The target is a DUF4440 domain-containing protein from Pseudomonadota.

Target sequence: MPSEKELTAHQSVIELHQWIEDVFTGRAGHPSTLEKLLSSFSASFSMITIKGQLIGLAEVETLFRQQSSGRPELRIEIDACETLAETAESVVCRYRETHHWQGSVQSRWSLAIIDIDNGQPVWRYLHETAIAQ

Starting minibinder sequence: MSELEELLEKLEELVKKNPDSHKLRQQVRFLLSAYRKSGGDEKADKFIFRNLKAVEELFKEWLEEKKQ

This is the structural model for those sequences.
């Protein structure tokens, strides 16, 4: 049976990407969505992008602000989310993330480390690997 | 318990017929899967209850999109 931490982490994978889509499409319409999105990351968050770049929260915030409303028909789909490891404080998830934009489809495998702090998911690390078409 | 599962099943059936509801579909499928994997216990009920607002918000968003 999945633990409460696992369920919370998997829900966060879904919600975070819905918020990302809302920001990129401009459907958010309300600054609180960007605030919710940014508050989901650890101050020490880091990630490896699909291009192999190591970036931190400041660069991620810049990306979200610069790309806001820049992809009005973007659709992001999440599937194949599995827990690879669980500790007392964290869940390690692997999931597939697929972007549909202007007739193109681009997928990636993503690995995330999500800390569960008093029932709240806090993203510590994200590692993306592009899926070749 | 059966009422929450029944609600999620009806929502899943509705979204299957409307593929432009991808955010709602993903949320409902996840919650239903989580409920079934947990065997319908109290933990699963609490989890689904906490996430009903997310389902409500996505449902409203989907209805607004269909008006266009």
């Amino acid at each position: 049976m999945p633990s409460e931490k696992e369920l919370t982490a998997h829900q966060s994978v879904i919600e975070l990407h819905q918020w990302i889509e809302d920001v990129f499409t401009g459907r958010a319409g309300h600054p609180s969505t960007l605030e919710k999105l940014l508050s989901s990351f650890s101050a020490s968050f880091s990630m490896i992008t699909i291009k192999g770049q190591l970036i931190g929260l400041a660069e991620v915030e810049t990306l979200f602000r610069q790309q806001s409303s820049g992809r009005p028909e973007l659709r992001i789909e999440i599937d194949a989310c599995e827990t690879l490891a669980e500790t007392a404080e964290s869940v390690v998830c692997r999931y597939r993330e697929t972007h549909h934009w202007q007739g193109s489809v681009q997928s990636r495998w993503s690995l995330a480390i999500i800390d569960i702090d008093n029932g709240q998911p806090v993203w510590r690390y994200l590692h993306e690997t592009a899926i070749a078409q | 318990m059966s009422e929450l599962e029944e609600l999620l099943e009806k929502l899943e059936e509705l979204v299957k017929k409307n593929p432009d509801s991808h955010k709602l579909r993903q949320q409902v499928r996840f919650l239903l899967s989580a409920y079934r994997k947990s065997g319908g216990d109290e933990k699963a009920d609490k989890f689904i209850f906490r996430n009903l607002k997310a389902v409500e918000e996505l449902f409203k968003e989907w209805l607004e999109e269909k008006k266009q």

All structures and binding changes described here are computed predictions, not experimental observations.

Step 1. What happens when the starting binder receives Gln27Phe in helix 2 and Phe47Trp in helix 3?

Result: The pair is predicted to be severely damaging. Originally, binder Gln27 hydrogen-bonds to target Gln11, and Phe47 rests against target Leu7 and Gln11. The variant cannot be placed reliably on the target, and neither substitution can be blamed alone. The starting design remains the running best.

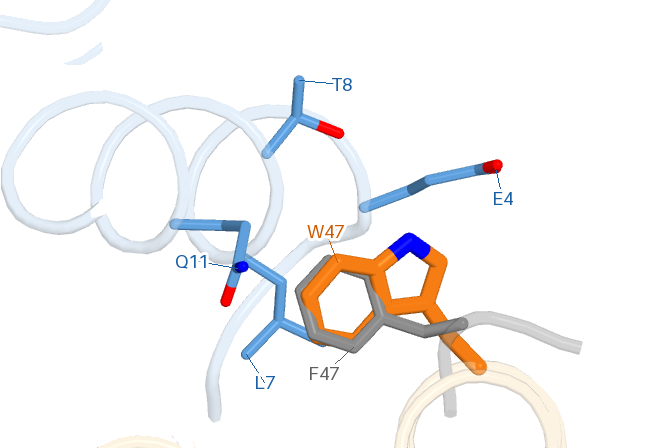
Phe47Trp near target Glu4, Leu7, Thr8 and Gln11, with the old side chain gray, the new one orange and target residues blue. Only one of the repeated predictions is pictured each time, with dashes for its possible hydrogen bonds; a bond that most other predictions lack is treated as absent in the text.

Step 2. How does Phe47Trp fare alongside His22Arg in helix 2?

Result: Predicted binding is reduced, and the pair is dropped. Binder His22 hydrogen-bonds to target Glu21, whereas arginine forms salt bridges with target Glu21 and Glu77, and the tryptophan adds a hydrogen bond to target Thr8. However, binder Arg25 and Gln26 both lose hold of target Glu77, which may offset these gains.

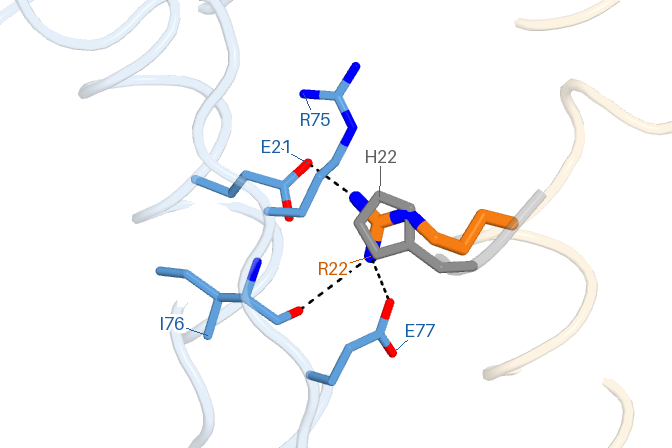
His22Arg with target Glu21, Arg75, Ile76 and Glu77.

Step 3. What follows from His22Asn and Phe30Trp, both in helix 2?

Result: They are expected to hurt greatly and are discarded. Binder Phe30 sits among target Leu7, His10, Gln11 and Ile14, where tryptophan may be too bulky, while asparagine might miss the histidine's bond to target Glu21. With no dependable model of the complex, both ideas are conjecture.

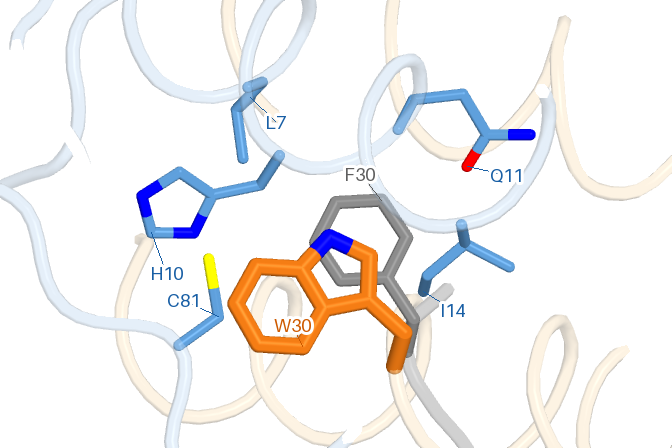
Phe30Trp among target Leu7, His10, Gln11, Ile14 and Cys81.

Step 4. What is the effect of Arg25Val in helix 2 with Asn51Trp in helix 3?

Result: Predicted binding is sharply reduced, so the starting design stands. Valine cannot reproduce the arginine's salt bridge to target Glu77, and tryptophan puts a large ring where asparagine lies against target Gln11. Either could explain why no convincing binding mode emerges.

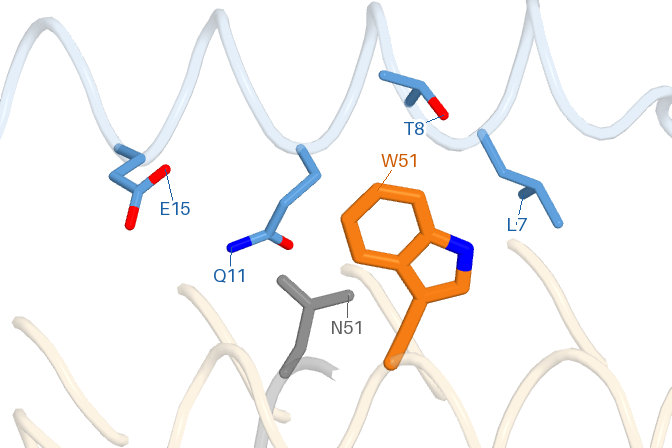
Asn51Trp near target Leu7, Thr8, Gln11 and Glu15.

Step 5. How does the binder respond to Lys37Arg in helix 2 and Ala44Leu in helix 3?

Result: The pair is predicted to be advantageous and enters the running best. Arginine keeps the lysine's contact with target Pro2 and adds a salt bridge to target Glu6. Alanine has no consistent partner, but the longer leucine reaches target Met1, Pro2 and Glu4. Both plausibly secure the target's N-terminal end, though their shares cannot be separated.

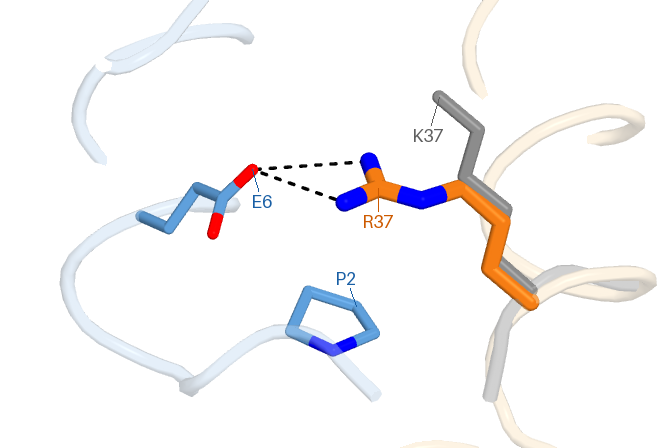
Lys37Arg with target Pro2 and Glu6.

Step 6. What do His22Val and the loop substitution Asp41Leu do to this design?

Result: They are predicted to be strongly deleterious, and neither is kept. In the running best, His22 hydrogen-bonds to target Glu21 and Asp41 touches target Met1. Valine's side chain cannot form that bond, a possible cause, but the variant's placement is too uncertain to tell.

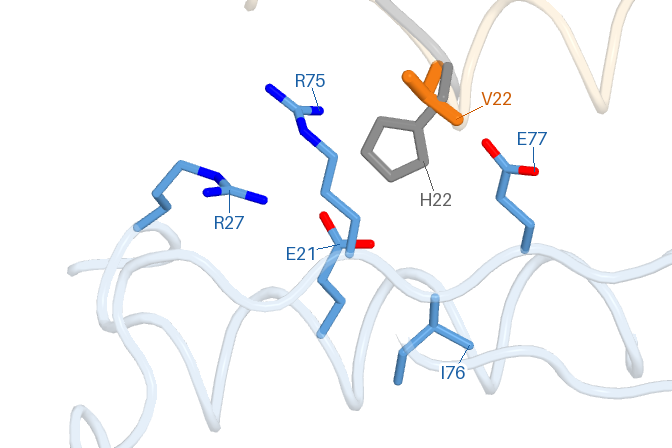
His22Val laid onto the earlier design's pose, near target Glu21, Arg75 and Glu77.

Step 7. What does Gln27Phe do by itself?

Result: Predicted binding is greatly reduced, so glutamine stays. Binder Gln27 now hydrogen-bonds to target Gln11 and Gln18 and lies against target Ile14. Phenylalanine yields no trustworthy complex, suggesting that this site needs the amide's hydrogen bonds or accommodates a rigid ring poorly.

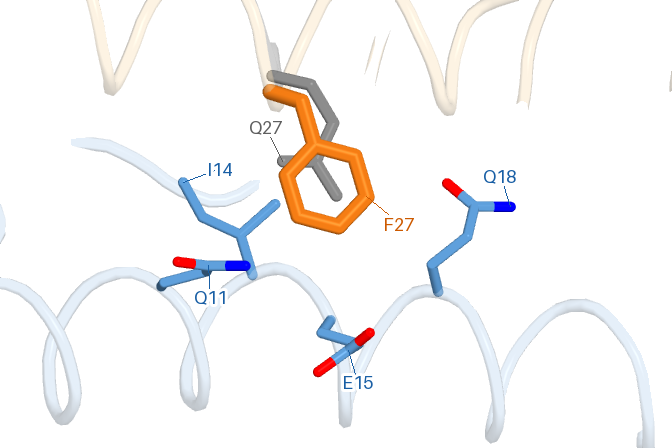
Gln27Phe with target Gln11, Ile14, Glu15 and Gln18.

Step 8. What if Lys23Asn and Arg25Ala remove two positive charges from helix 2?

Result: The change is expected to hurt and is set aside. Asparagine preserves contact with target Gln18 but trades the lysine's salt bridges to target Glu21 and Asp22 for a hydrogen bond to Glu21. Alanine gives up the bridge to target Glu77. A poorer match to this acidic surface is the likely reason.

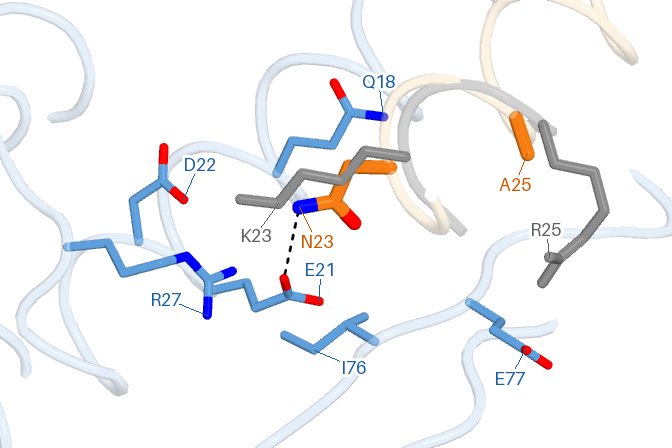
Lys23Asn and Arg25Ala near target Gln18, Glu21, Asp22 and Glu77.

Step 9. How do Gln27Phe and Phe47Trp fare now that the binder carries Arg37 and Leu44?

Result: The pair is again predicted to be severely damaging and is rejected. Binder Phe27 lies against target Ile14, Glu15 and Gln18, without the glutamine's hydrogen bonds. At position 47, the new ring touches target Leu7 and Gln11 instead of Leu7 and Thr8. Given step 7, Gln27Phe probably suffices to explain the loss.

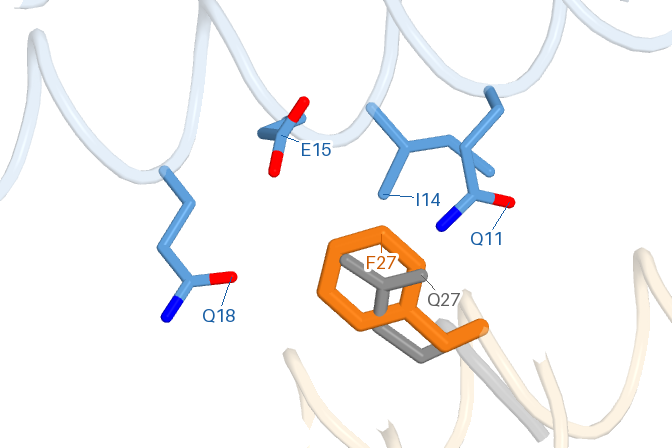
Gln27Phe beside target Gln11, Ile14, Glu15 and Gln18.

Step 10. What comes of Ile48Tyr in helix 3?

Result: Predicted binding is reduced, and isoleucine is retained. Neither side chain engages the target consistently, yet binder Gln27 loses its bond to target Gln11, and Leu44 parts from target Met1 and Pro2. The effect seems indirect, perhaps through altered packing of the binder's own helices.

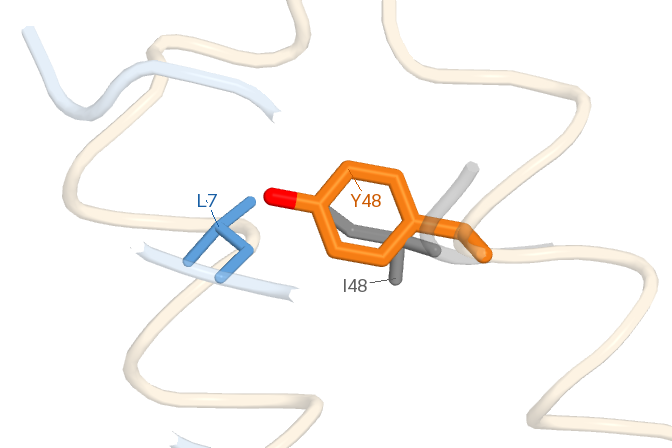
Ile48Tyr with target Leu7.

Step 11. What does His22Arg do alone?

Result: It is predicted to be beneficial and joins the running best. The histidine's hydrogen bond to target Glu21 gives way to salt bridges with target Glu21 and Glu77. Arginine's long, charged side chain apparently gains enough to outweigh repulsion from target Arg27 and Arg75, as well as the loss of binder Arg25's bridge to Glu77. Meanwhile, binder Gln26 switches from target Glu77 and Ile78 to Ile14 and Gln18.

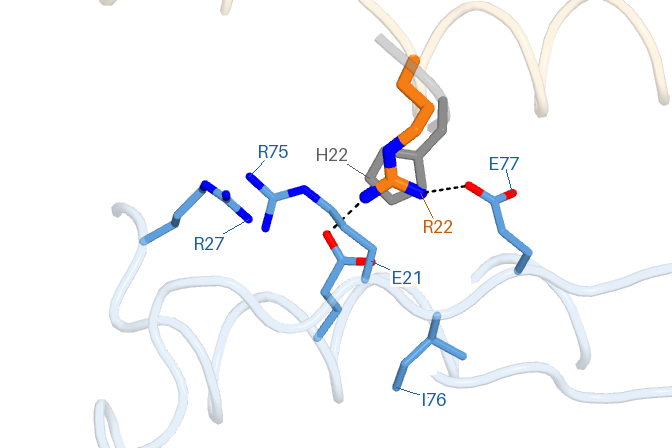
His22Arg among target Glu21, Arg27, Arg75 and Glu77.

Step 12. What happens with Lys23Arg at the neighboring position?

Result: This substitution is predicted to be deleterious, so lysine stays. Arginine keeps the salt bridge to target Asp22 and adds a hydrogen bond to the backbone of target Gln18, but loses target Glu21. Binder Phe47 also loses contact with target Glu4 and Thr8. Since the charge is the same, side-chain geometry probably matters here.

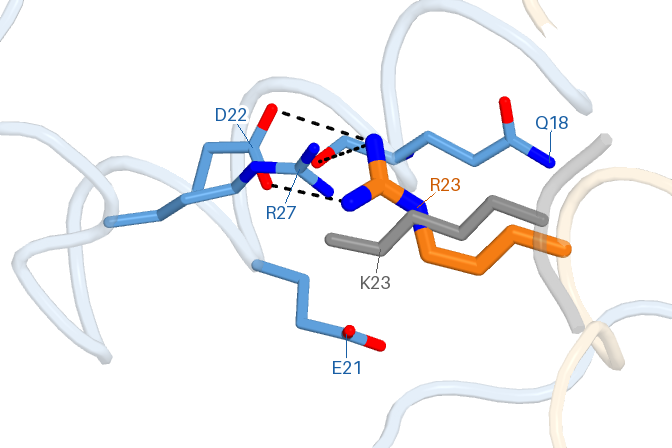
Lys23Arg with target Gln18, Glu21, Asp22 and Arg27.

Step 13. How does helix 2 respond to Arg22Tyr and Gln26Trp?

Result: The pair is expected to hurt and is not adopted. Tyrosine touches target Glu77 but forms no salt bridges. Tryptophan leaves the glutamine's partners, target Ile14 and Gln18, for target Asp79, Ala80 and Cys81. The binder shifts and its Lys23 loses target Asp22, so the new packing seems a poor exchange for the charge pairs.

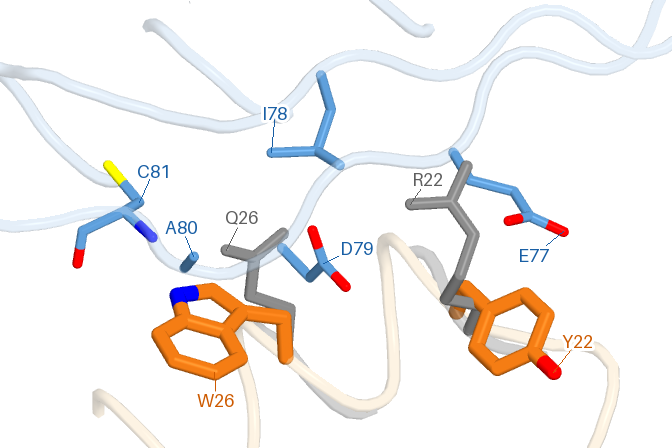
Arg22Tyr and Gln26Trp near target Glu77 through Cys81, with the old binder laid onto the new pose.

Step 14. What is the effect of Gln27Met with Leu44Ser?

Result: Predicted binding is greatly reduced, leaving the running best as it is. Methionine lacks the amide that bonds to target Gln18, and serine offers little of leucine's nonpolar surface to target Met1, Pro2 and Glu4. Either loss could matter, but no reliable structure is available to distinguish them.

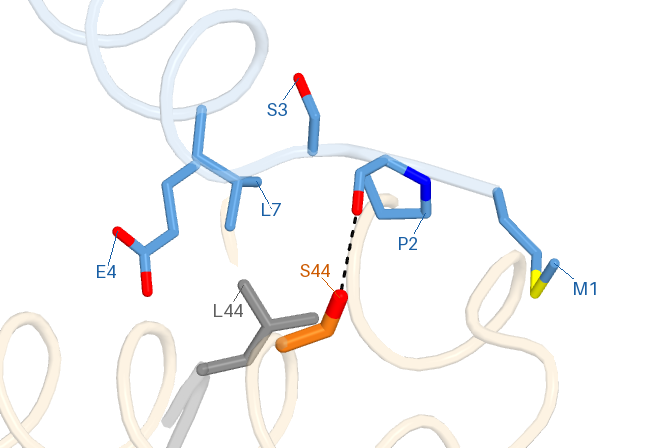
Leu44Ser near target Met1, Pro2, Glu4 and Leu7.

Step 15. What follows when Arg22Lys accompanies Lys43Tyr in helix 3?

Result: The combination is predicted to be highly damaging and is dropped. Binder Lys43 only grazes target Glu4, while Arg22 bridges target Glu21 and Glu77, which the shorter lysine may fail to span. The variant's contacts are uncertain, and this step isolates neither substitution.

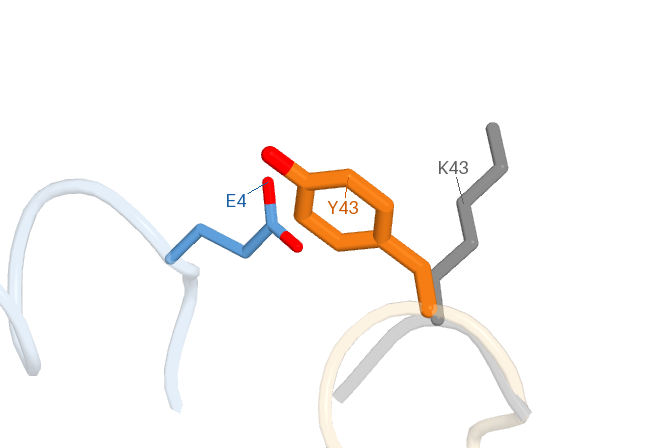
Lys43Tyr laid onto the earlier design's pose, beside target Glu4.

Step 16. How does Phe47Trp fare with Glu12Met in helix 1?

Result: Predicted binding is improved, and both substitutions are carried forward. Tryptophan keeps the phenylalanine's contacts with target Glu4, Leu7 and Thr8, adds target Gln11 and hydrogen-bonds to Thr8, as an indole can and a phenyl ring cannot. Binder Arg22 and Gln26 also gain bonds to the backbone of target Ile76 and Ile78, respectively.

Binder position 12 has no lasting target contact before or after, so Trp47 is the more visible candidate, although Met12 may contribute indirectly. Arg22 and Trp47 together are predicted to hurt in step 2, so their value appears to depend on the rest of the binder.

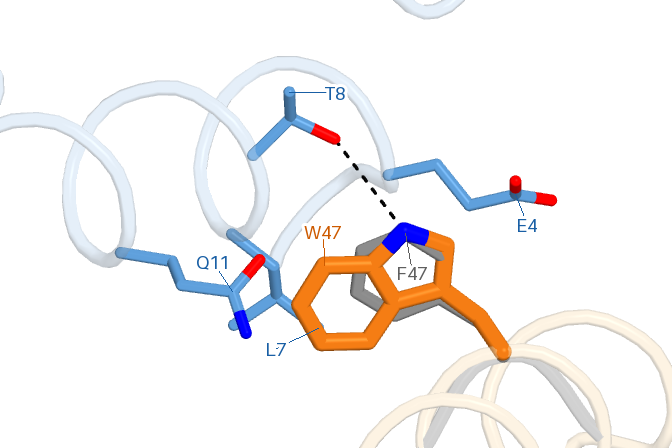
Phe47Trp with target Glu4, Leu7, Thr8 and Gln11.

Step 17. What does Trp47Val do at the same site?

Result: It is expected to hurt badly, so tryptophan stays. No credible bound arrangement is found. Valine is probably too small to cover target Glu4, Leu7, Thr8 and Gln11, and its side chain cannot hydrogen-bond to Thr8.

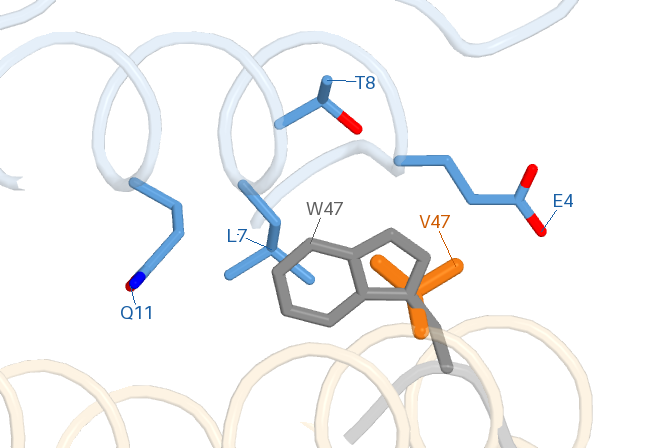
Trp47Val near target Glu4, Leu7, Thr8 and Gln11.

Step 18. What comes of Ala34Trp in helix 2?

Result: Predicted binding is sharply reduced, and alanine is kept. Alanine touches only target Leu7, whereas tryptophan also reaches target Pro2, Glu6 and His10. However, binder Arg37 loses Pro2 and Glu6, and Leu44 loses target Met1. The ring seems to displace interactions worth more than its own.

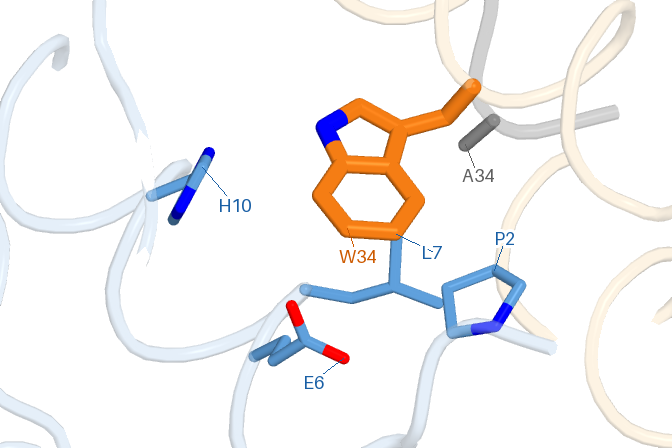
Ala34Trp among target Pro2, Glu6, Leu7 and His10.

Step 19. What does Arg22Lys do by itself?

Result: It is predicted to be deleterious, and arginine remains. Lysine holds no steady contact, forfeiting the bridges to target Glu21 and Glu77 and the bond to the backbone of target Ile76. Positive charge alone appears insufficient without arginine's reach and multiple hydrogen-bond donors.

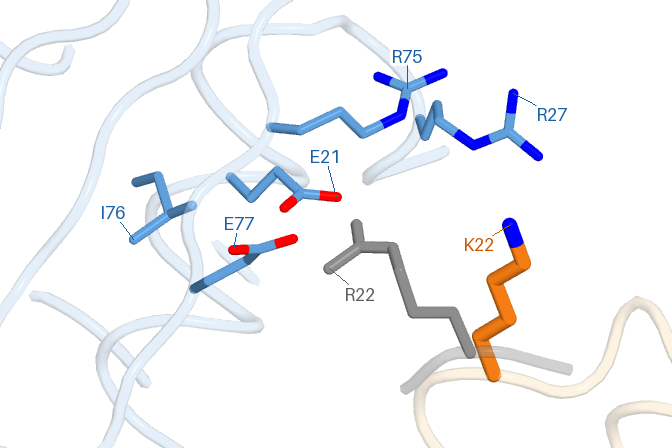
Arg22Lys with target Glu21, Arg75, Ile76 and Glu77.

The best design overall comes from step 16 and carries Glu12Met, His22Arg, Lys37Arg, Ala44Leu and Phe47Trp. Its predicted binding is greatly improved over the start, and its interface is modelled with confidence.

Final sequence: MSELEELLEKLMELVKKNPDSRKLRQQVRFLLSAYRRSGGDEKLDKWIFRNLKAVEELFKEWLEEKKQ

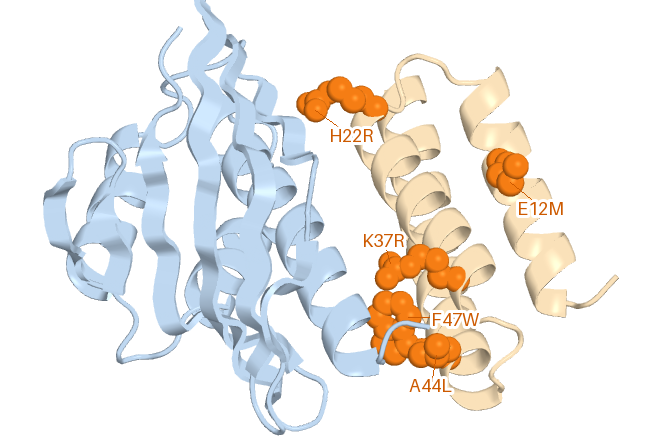
The final complex, with the target pale blue, the binder pale orange and side chains that differ from the start as orange spheres.

Against this target, the predictions favor basic side chains of the right shape at the acidic patch: arginine at binder position 22 for target Glu21 and Glu77, and lysine at 23 for target Glu21 and Asp22. In the middle, they favor keeping glutamines at 26 and 27 to hydrogen-bond with target Gln18, asparagine at 51 for target Gln11, and phenylalanine at 30 against target Leu7, His10, Gln11 and Ile14. Toward the target's N-terminus, they favor a small alanine at 34, arginine at 37 for target Glu6, leucine at 44 against target Met1 and Pro2, and tryptophan at 47 over target Leu7 and Thr8. The preferences at 26, 30, 37, 44 and 51 rest only on paired substitutions.

The predictions disfavor replacing the polar contacts with hydrophobic groups, shrinking binder position 47, adding bulky rings at 34 or 48, and treating lysine and arginine as interchangeable.